User: How does this antibody Fv sit on its target, a DNA-binding protein from Bacillales?

Target: MKEIDKYMTPSEAAFYWGIPRETIKNKYSPSLMNEKQINDLKRMLQEGLVKYFLHPEGKRKEWIISRQAMYEWFGEPKGK

Starting design: VH: QITLKESGPTLVKPTQTLTLTCTFSGFSLDSVKSVTSWIRQPPGKALEWLASISQDDDKAYNPSLKSRLTVTKDTSKNQVVLTMTNMDPVDTATYYCARTDVHDNHYWGQGTLVTVSS VL: DIQMTQSPSSLSTSVGDRVTITCRASQDILAELAWYQQKPGKAPKLLIYDDVGLQSGVASRFSGSGSGTDFTFTISSLQPEDVATYFCQQLWTMKTTFGQGTKLEIK

Co-folded model of the target and the binder:
Amino acid sequence: MKEIDKYMTPSEAAFYWGIPRETIKNKYSPSLMNEKQINDLKRMLQEGLVKYFLHPEGKRKEWIISRQAMYEWFGEPKGK
Amino acid sequence: QITLKESGPTLVKPTQTLTLTCTFSGFSLDSVKSVTSWIRQPPGKALEWLASISQDDDKAYNPSLKSRLTVTKDTSKNQVVLTMTNMDPVDTATYYCARTDVHDNHYWGQGTLVTVSS
Amino acid sequence: DIQMTQSPSSLSTSVGDRVTITCRASQDILAELAWYQQKPGKAPKLLIYDDVGLQSGVASRFSGSGSGTDFTFTISSLQPEDVATYFCQQLWTMKTTFGQGTKLEIK
């Protein structure tokens, strides 16, 4: 597996896991989270399991999700 | 279309308990991950967060008011309810309910003015 | 608890001027911040949510930027209809908090 293949857009993650994109977004939507869930997201950001980019000119966040984050959140992917 | 509407008394006497209801229309309260919040604004003053409740029944309260506040939901009635005890004239404000969901939709009710006076 | 410090508390400027309002969070909120416009007697209107950018129907002269703890709201060219109070809201947790507001007037 190439190093870059360890990381996905939310659309890719939804496709490979067979999960709605909104279900994945629940895992990185801080305003909807309790303290335990916030601490889990902070850990994943710190460990490099997920990241986001927010352009200085005020565009929305663009998230990148590792395969490891998906395994921790949802277990094994569907198919392949 | 989704709407939120605050309902309850507009006049409350000091020491009484205020109960406000936020009713959701055009949408089931629990159909997507969301948080509903109660926020108040005294006339001419800043917005103050009171309490929040999530789809999963997680709750959070403003620490300075926590002993006076209870937030609950009733999924069957599509409602979120705020109770605030021991009302005082300084609690006179417009009370709003607001909702944020996983799709980044943000909704505010129109607000209801609650006056606390003898 | 996350405190939001907004400045200035009021601002008077001319039509066509650039307006800048700032909010500072007491800790990193990973840009989970919204900007609102409120006119007298009305509910707040969401203008900008950093995860989504400008809301539908919001003029392109409004913008937001910032990261970590420091956030800026800008009106690139002030219009008469922009007279209102503006404030930020942090959305990092369910325990949301608001800036105290900036009253914007035209001189």
């Amino acid at each position: 597996m190439k190093e870059i293949d360890k990381y996905m857009t939310p659309s890719e993650a939804a496709f490979y896991w067979g999960i709605p994109r909104e279900t994945i977004k629940n895992k990185y939507s801080p305003s909807l989270m309790n303290e335990k869930q916030i601490n889990d997201l902070k850990r994943m950001l710190q460990e490099g399991l997920v990241k986001y980019f927010l352009h200085p000119e005020g565009k929305r966040k663009e998230w990148i999700i590792s395969r490891q984050a998906m395994y921790e959140w949802f277990g094994e992917p569907k198919g392949k | 279309q989704i709407t939120l509407k605050e309902s309850g008394p507009t006049l409350v006497k000091p020491t009484q308990t205020l109960t406000l209801t936020c009713t959701f229309s055009g949408f089931s309260l629990d159909s997507v991950k969301s948080v509903t919040s109660w926020i108040r604004q005294p006339p001419g003053k800043a917005l103050e967060w009171l309490a929040s409740i999530s789809q999963d029944d997680d709750k959070a309260y403003n620490p300075s008011l926590k002993s006076r506040l209870t937030v609950t939901k009733d999924t069957s009635k599509n409602q979120v309810v705020l109770t605030m005890t021991n009302m005082d004239p300084v609690d006179t404000a417009t009370y709003y309910c607001a909702r944020t969901d996983v799709h980044d939709n943000h909704y505010w009710g129109q607000g209801t003015l609650v006056t606390v006076s003898s | 608890d996350i405190q939001m410090t907004q400045s200035p508390s009021s601002l008077s400027t001319s039509v066509g001027d650039r307006v800048t309002i700032t909010c500072r969070a007491s800790q990193d909120i990973l840009a989970e911040l919204a900007w609102y416009q409120q006119k007298p007697g009305k509910a707040p209107k969401l203008l900008i949510y950093d995860d989504v950018g400008l809301q539908s129907g919001v003029a392109s002269r409004f913008s937001g930027s910032g990261s970590g703890t420091d956030f800026t709201f800008t009106i690139s060219s002030l219009q008469p209809e922009d007279v209102a109070t503006y404030f930020c809201q942090q959305l990092w947790t369910m325990k949301t908090t608001f800036g105290q507001g900036t009253k914007l007037e035209i001189k």

Reply: Every structure and binding outcome here is computed, not measured. Binder residues carry H: or L: for heavy or light chain, target residues have no prefix, and numbering is sequential along each chain.

H:Lys33, H:Val35, H:Thr100 and H:Val102 gather around Leu32, while H:Asp104 pairs with Lys25. CDR-L3 lies along the Pro30–Asn34 loop and against Ile38, and L:Glu32 forms a salt bridge with Lys61. Each variant builds on the best design so far, the template.

User: How does the variant with L:Y49P, L:D51E and L:L91Y bind compared with the template?

Reply: It is predicted to bind far more weakly. L:Leu91 originally packs against Ser31 and shares a backbone hydrogen bond with it, framework L:Tyr49 grazes Ser31, and L:Asp51 has no stable contact. No reliable pose emerges, so crowding by tyrosine or distortion by proline is conjecture.

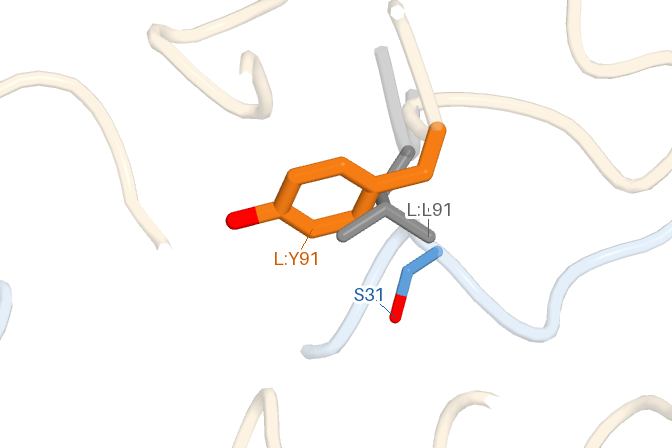
L:L91Y beside Ser31, with the old side chain gray, the new one orange and the target blue. Dashes in these pictures mark polar contacts in a single prediction; the text follows the consensus of the predictions, so the two can differ.

User: Characterise the outcome of H:V35Y, H:D104L and L:M94L.

Reply: Greatly impaired binding is predicted. These substitutions alter the partners of Leu32, Lys25 and Met33/Asn34 respectively. Leucine cannot replace aspartate's salt bridge, but the pose is uncertain and no single cause is isolated.

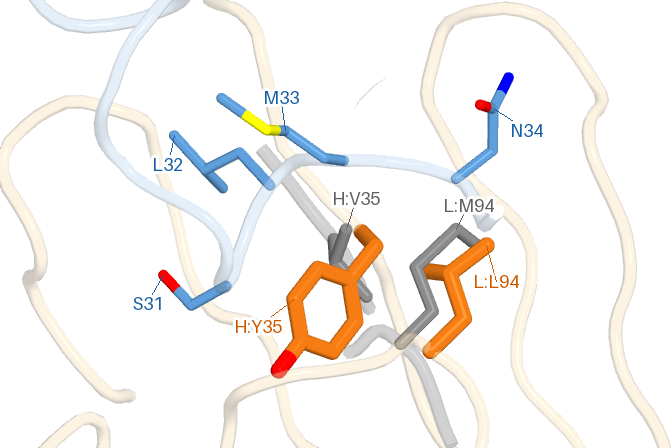
L:M94L and H:V35Y with Ser31, Leu32, Met33 and Asn34.

User: Would H:T100H with L:T96M leave binding unaffected?

Reply: Yes, predicted binding is essentially unaffected, and the template stays. H:His100 keeps the Leu32 packing and adds hydrogen bonding to Ser31, without evident benefit. L:96 makes no lasting contact either way.

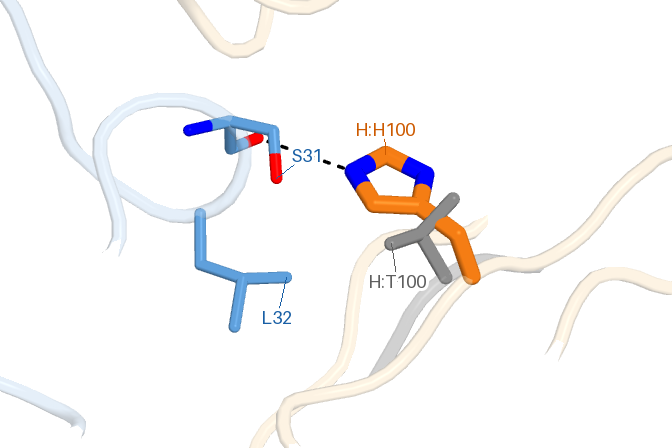
H:T100H with Ser31 and Leu32.

User: Would skipping L:G53T with L:T93G mean missing a better binder?

Reply: Yes, it is predicted to bind better and becomes the template. In CDR-L2, where glycine only brushes Gly58, L:Thr53 packs against Lys59 and hydrogen-bonds to its backbone. In CDR-L3, L:Gly93 trades Ile38 packing for a backbone hydrogen bond with Pro30, perhaps because glycine lets the loop settle closer. Either substitution could supply the gain.

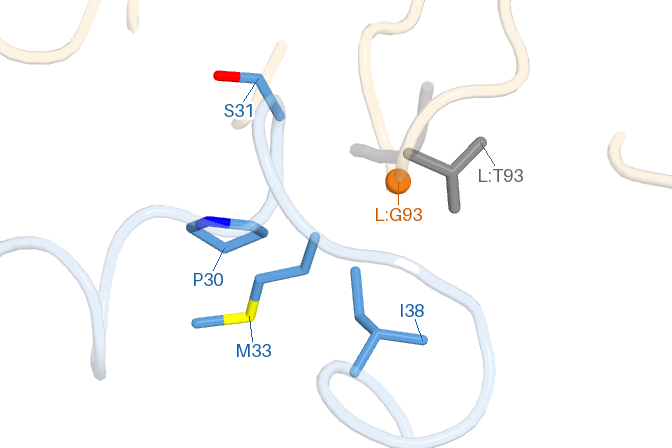
L:T93G with Pro30, Ser31, Met33 and Ile38.

User: How does H:T100H alone compare with this template?

Reply: It is predicted to bind more weakly. Threonine only skims Ser31 and Leu32, whereas histidine packs against both and hydrogen-bonds to Ser31. The added contacts do not explain the decline.

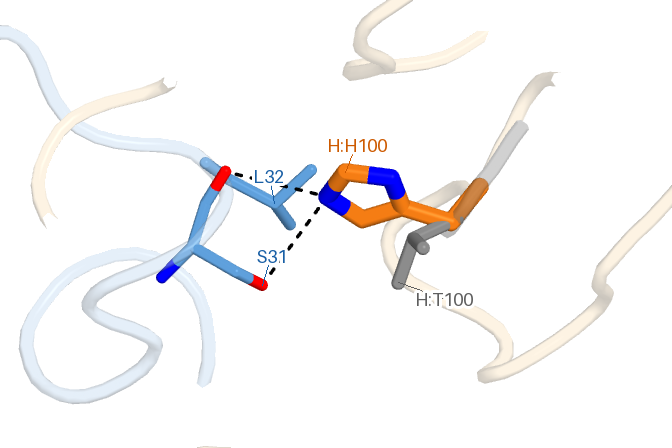
H:T100H beside Ser31 and Leu32.

User: What is the outcome of H:H103I with L:D50G?

Reply: Impaired binding is predicted. H:Ile103 loses histidine's contact with Glu22, and L:Gly50 gives up packing and a salt bridge with Lys61. Both remove a polar partner from a charged target residue, and either may matter.

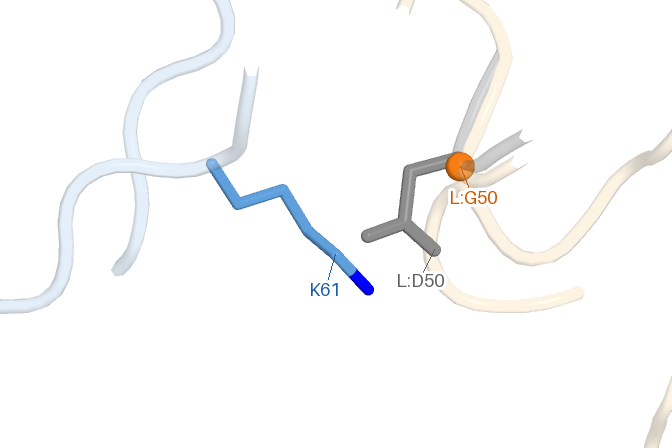
L:D50G with Lys61.

User: Is it true that L:W92K leaves binding unaffected?

Reply: No, predicted binding drops. Tryptophan covers Pro30, Ile38 and Lys42. Lysine retains only the Ile38 packing and brings a positive charge near Lys42, so repulsion plausibly contributes.

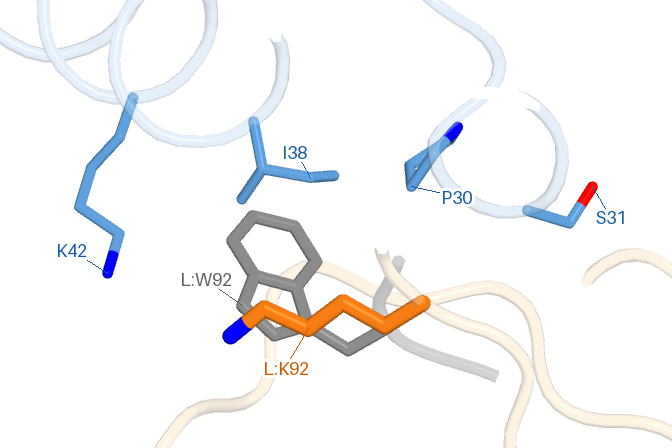
L:W92K with Pro30, Ser31, Ile38 and Lys42.

User: If I drop L:A31V from the panel, do I miss a better binder?

Reply: No, predicted binding declines sharply. In CDR-L1, alanine rests against Tyr52; valine instead makes a backbone hydrogen bond to Lys61. That lysine loses its hydrogen bond from L:Leu30 and its salt bridge with L:Glu32, suggesting that the branched side chain shifts the loop.

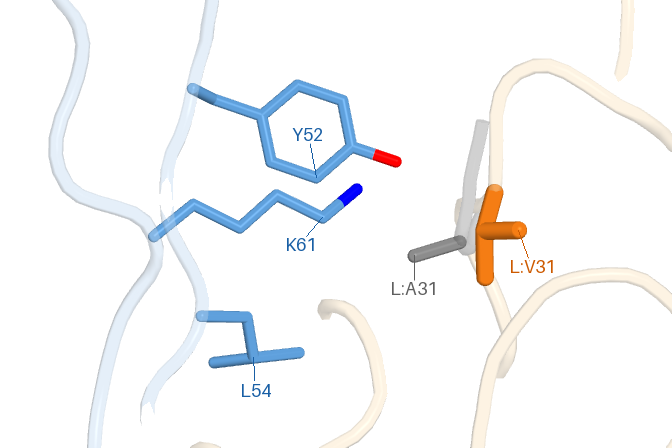
L:A31V with Tyr52, Leu54 and Lys61.

User: Describe how the H:D101S variant binds.

Reply: Far more weakly than the template, by prediction. Both residues merely graze Leu32, so target contacts offer no explanation. Aspartate may help hold CDR-H3 in shape.

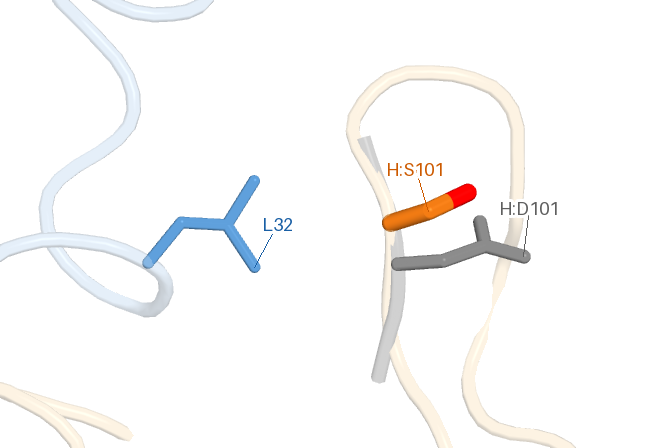
H:D101S with Leu32.

User: Characterise the outcome of L:L91S with L:M94L.

Reply: Modelled binding is impaired. L:Ser91 packs against Ser31, which the template's leucine only brushes. L:Leu94 still touches Met33 but loses methionine's backbone hydrogen bond there and its Asn34 packing. The L:Glu32 salt bridge with Lys61 also disappears, so the disturbance seems to spread beyond CDR-L3.

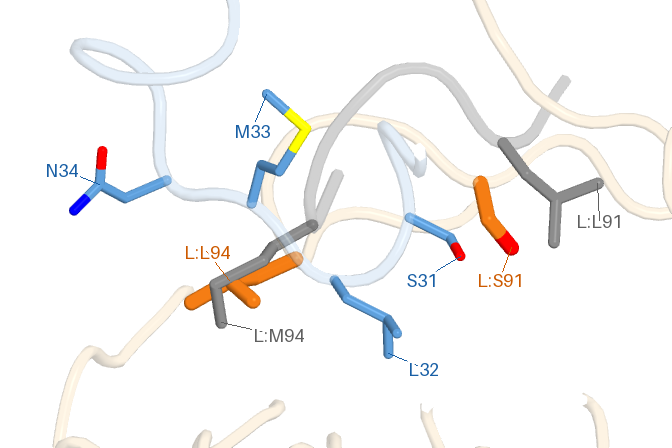
L:M94L and L:L91S with Ser31, Leu32, Met33 and Asn34.

User: Would H:Q55N leave binding unaffected?

Reply: No, predicted binding rises, and this becomes the template. Neither amide at this CDR-H2 position contacts the target consistently. L:Ala31 gains a backbone hydrogen bond to Lys61, but the contacts do not reveal how the shorter side chain helps.

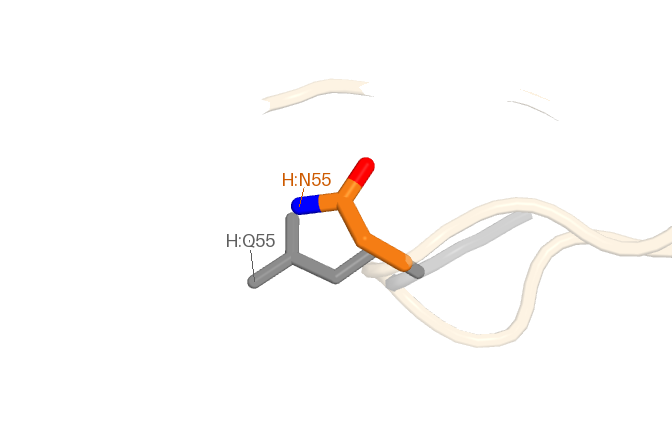
H:Q55N, with no target residue close enough to draw.

User: Would omitting the variant with H:H103N, L:T53G and L:G93T cost me a better binder?

Reply: No, predicted binding declines. H:Asn103 preserves the hydrogen bond to Glu22, though not the packing. L:Gly53 largely releases the Gly58–Arg60 stretch, and L:Thr93 exchanges the Pro30 backbone bond for Ile38 packing. This fits the earlier gain from the opposite light-chain substitutions.

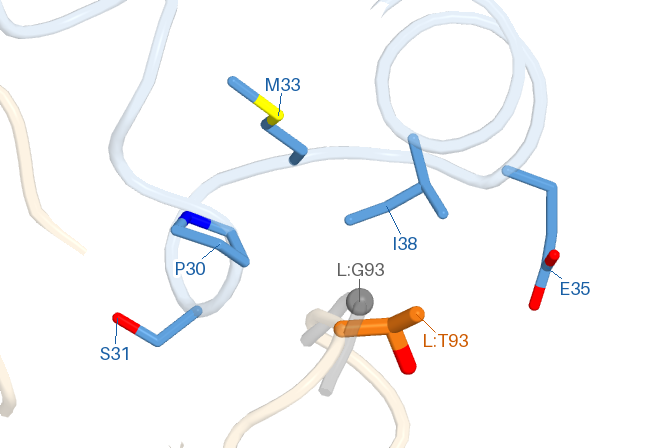
L:G93T with Pro30, Ser31, Met33, Glu35 and Ile38.

User: How does L:G93L compare with the template?

Reply: It is predicted to bind far more weakly. Glycine's backbone bonds to Pro30, whereas the leucine variant has no dependable pose. Such a close approach probably leaves little room for a bulky side chain.

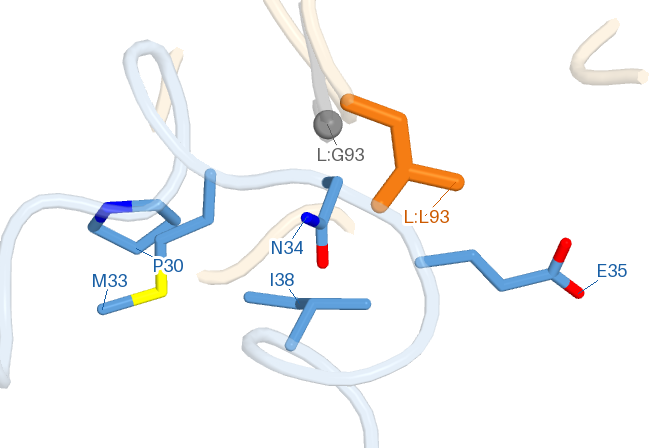
L:G93L with Pro30, Met33, Asn34, Glu35 and Ile38.

User: What is the outcome of H:H103S, L:D51A and L:W92L?

Reply: Improved binding is predicted, and all three enter the template. H:Ser103 keeps the Glu22 hydrogen bond with less bulk, L:Ala51 gives up aspartate's Leu54 contact, and L:Leu92 holds Ile38 while releasing Lys42. Unlike lysine there, leucine offers a hydrophobic surface without repulsion. The reduced contacts do not explain the gain, and no substitution earns individual credit.

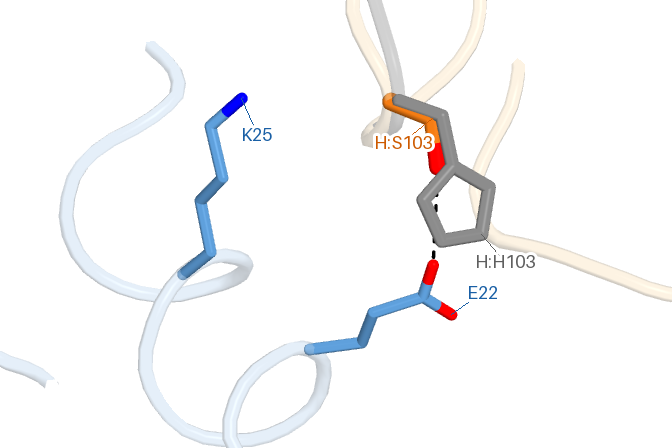
H:H103S with Glu22 and Lys25.

User: Is it true that L:D50K leaves binding unaffected?

Reply: Yes, predicted binding is about the same, so the template keeps aspartate. Lysine still packs against Lys61, but loses the salt bridge and approaches the positive Lys25. New contacts elsewhere, including a hydrogen bond from H:Asp58 to Asn34, may compensate.

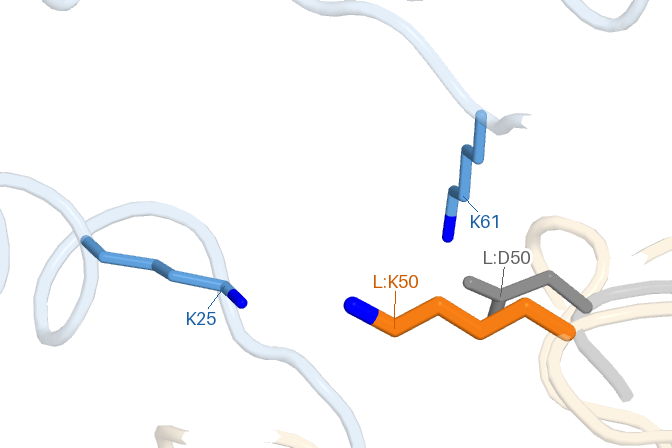
L:D50K with Lys25 and Lys61.

User: Would skipping L:A31W with L:E32K mean missing a better binder?

Reply: No, predicted binding falls steeply. Where alanine touches Tyr52 and Leu54, L:Trp31 spreads over Pro30, Tyr52, Lys61 and Trp63. L:Lys32 hydrogen-bonds to Ser31 but forfeits the Lys61 salt bridge. CDR-H3 also loses contacts with Glu22 and Lys25, suggesting that the added bulk, the reversed charge or both displace the binder.

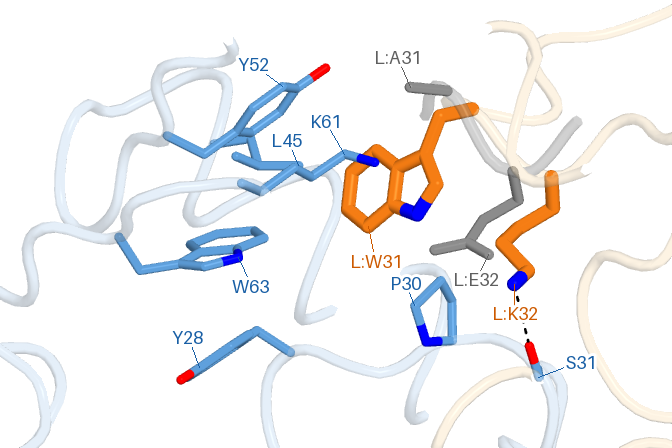
L:A31W and L:E32K with target residues including Pro30, Ser31, Tyr52, Lys61 and Trp63.

User: Describe how the variant with L:V52T and L:G93N binds.

Reply: It is expected to bind more weakly than the template. L:Thr52 leaves valine's partner Leu54 for Gly58 and the Lys59 backbone. L:Asn93 keeps the Pro30 bond, hydrogen-bonds to the Glu35 backbone and touches Ile38. Lost hydrophobic packing or lost glycine flexibility may outweigh these additions.

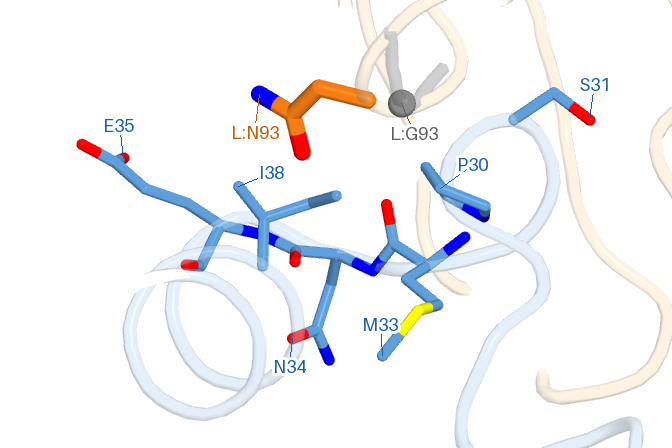
L:G93N with Pro30, Ser31, Met33, Asn34, Glu35 and Ile38.

User: Characterise the outcome of L:V52A, L:T53G and L:G93A.

Reply: Impaired binding is predicted. L:Ala52 retains Leu54 and adds Gly58, while L:Ala93 retains the Pro30 bond and adds Ile38. L:Gly53 loses threonine's Lys59 hydrogen bond and its packing against Lys59 and Arg60, a plausible cause, though not an isolated one.

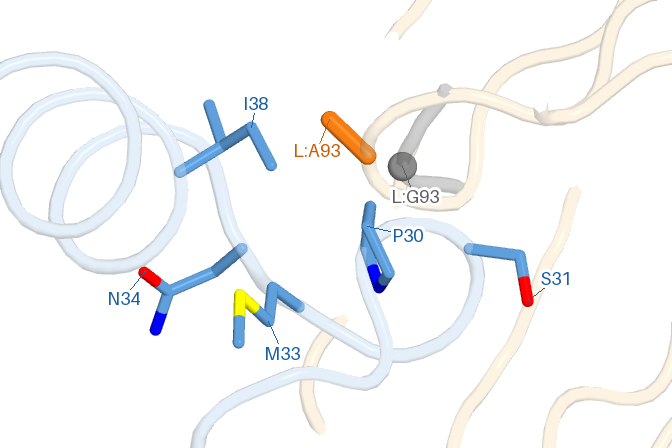
L:G93A with Pro30, Ser31, Met33, Asn34 and Ile38.

User: Which design comes out best?

Reply: The one carrying H:Q55N, H:H103S, L:D51A, L:G53T, L:W92L and L:T93G. It is predicted to bind far better than the start, with a confidently modelled interface.

Its sequence: VH: QITLKESGPTLVKPTQTLTLTCTFSGFSLDSVKSVTSWIRQPPGKALEWLASISNDDDKAYNPSLKSRLTVTKDTSKNQVVLTMTNMDPVDTATYYCARTDVSDNHYWGQGTLVTVSS VL: DIQMTQSPSSLSTSVGDRVTITCRASQDILAELAWYQQKPGKAPKLLIYDAVTLQSGVASRFSGSGSGTDFTFTISSLQPEDVATYFCQQLLGMKTTFGQGTKLEIK

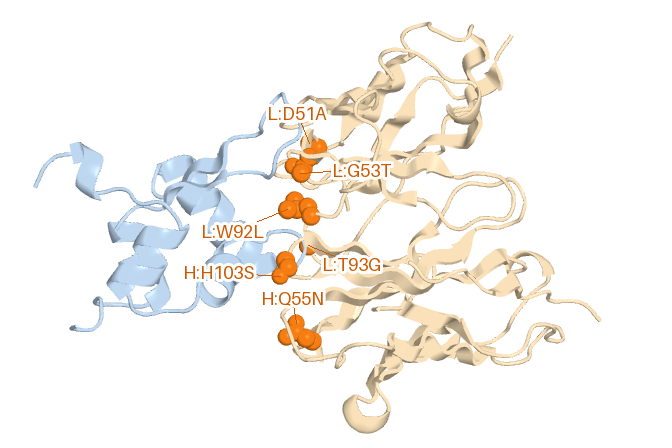
The final complex, with the target pale blue, the binder pale orange and side chains that differ from the start as orange spheres.

User: So what does this target want from a binder?

Reply: The predictions favor a close fit around the Pro30–Asn34 loop: hydrophobic H:Val35 and H:Val102 against Leu32, glycine at L:93 beside Pro30, and a nonpolar residue such as L:Leu92 on Ile38. Nearby, small L:Ala31 suits Tyr52 and Leu54, with L:Val52 also covering Leu54.

Around that core, they favor polar partners for charged residues: H:Asp104 for Lys25 and Arg60, L:Glu32 for Lys61, a hydrogen-bond donor at H:103 for Glu22, and L:Thr53 along Lys59. Several of these preferences rest on combined substitutions, and the L:Asp50 salt bridge appears replaceable. H:Asp101 and H:Asn55 are preferred despite little or no target contact.

They argue against bulk at L:31 or L:93, positive charge near Lys42, and changes that separate L:Glu32 from Lys61. Extra contacts alone are a poor guide to better predicted binding.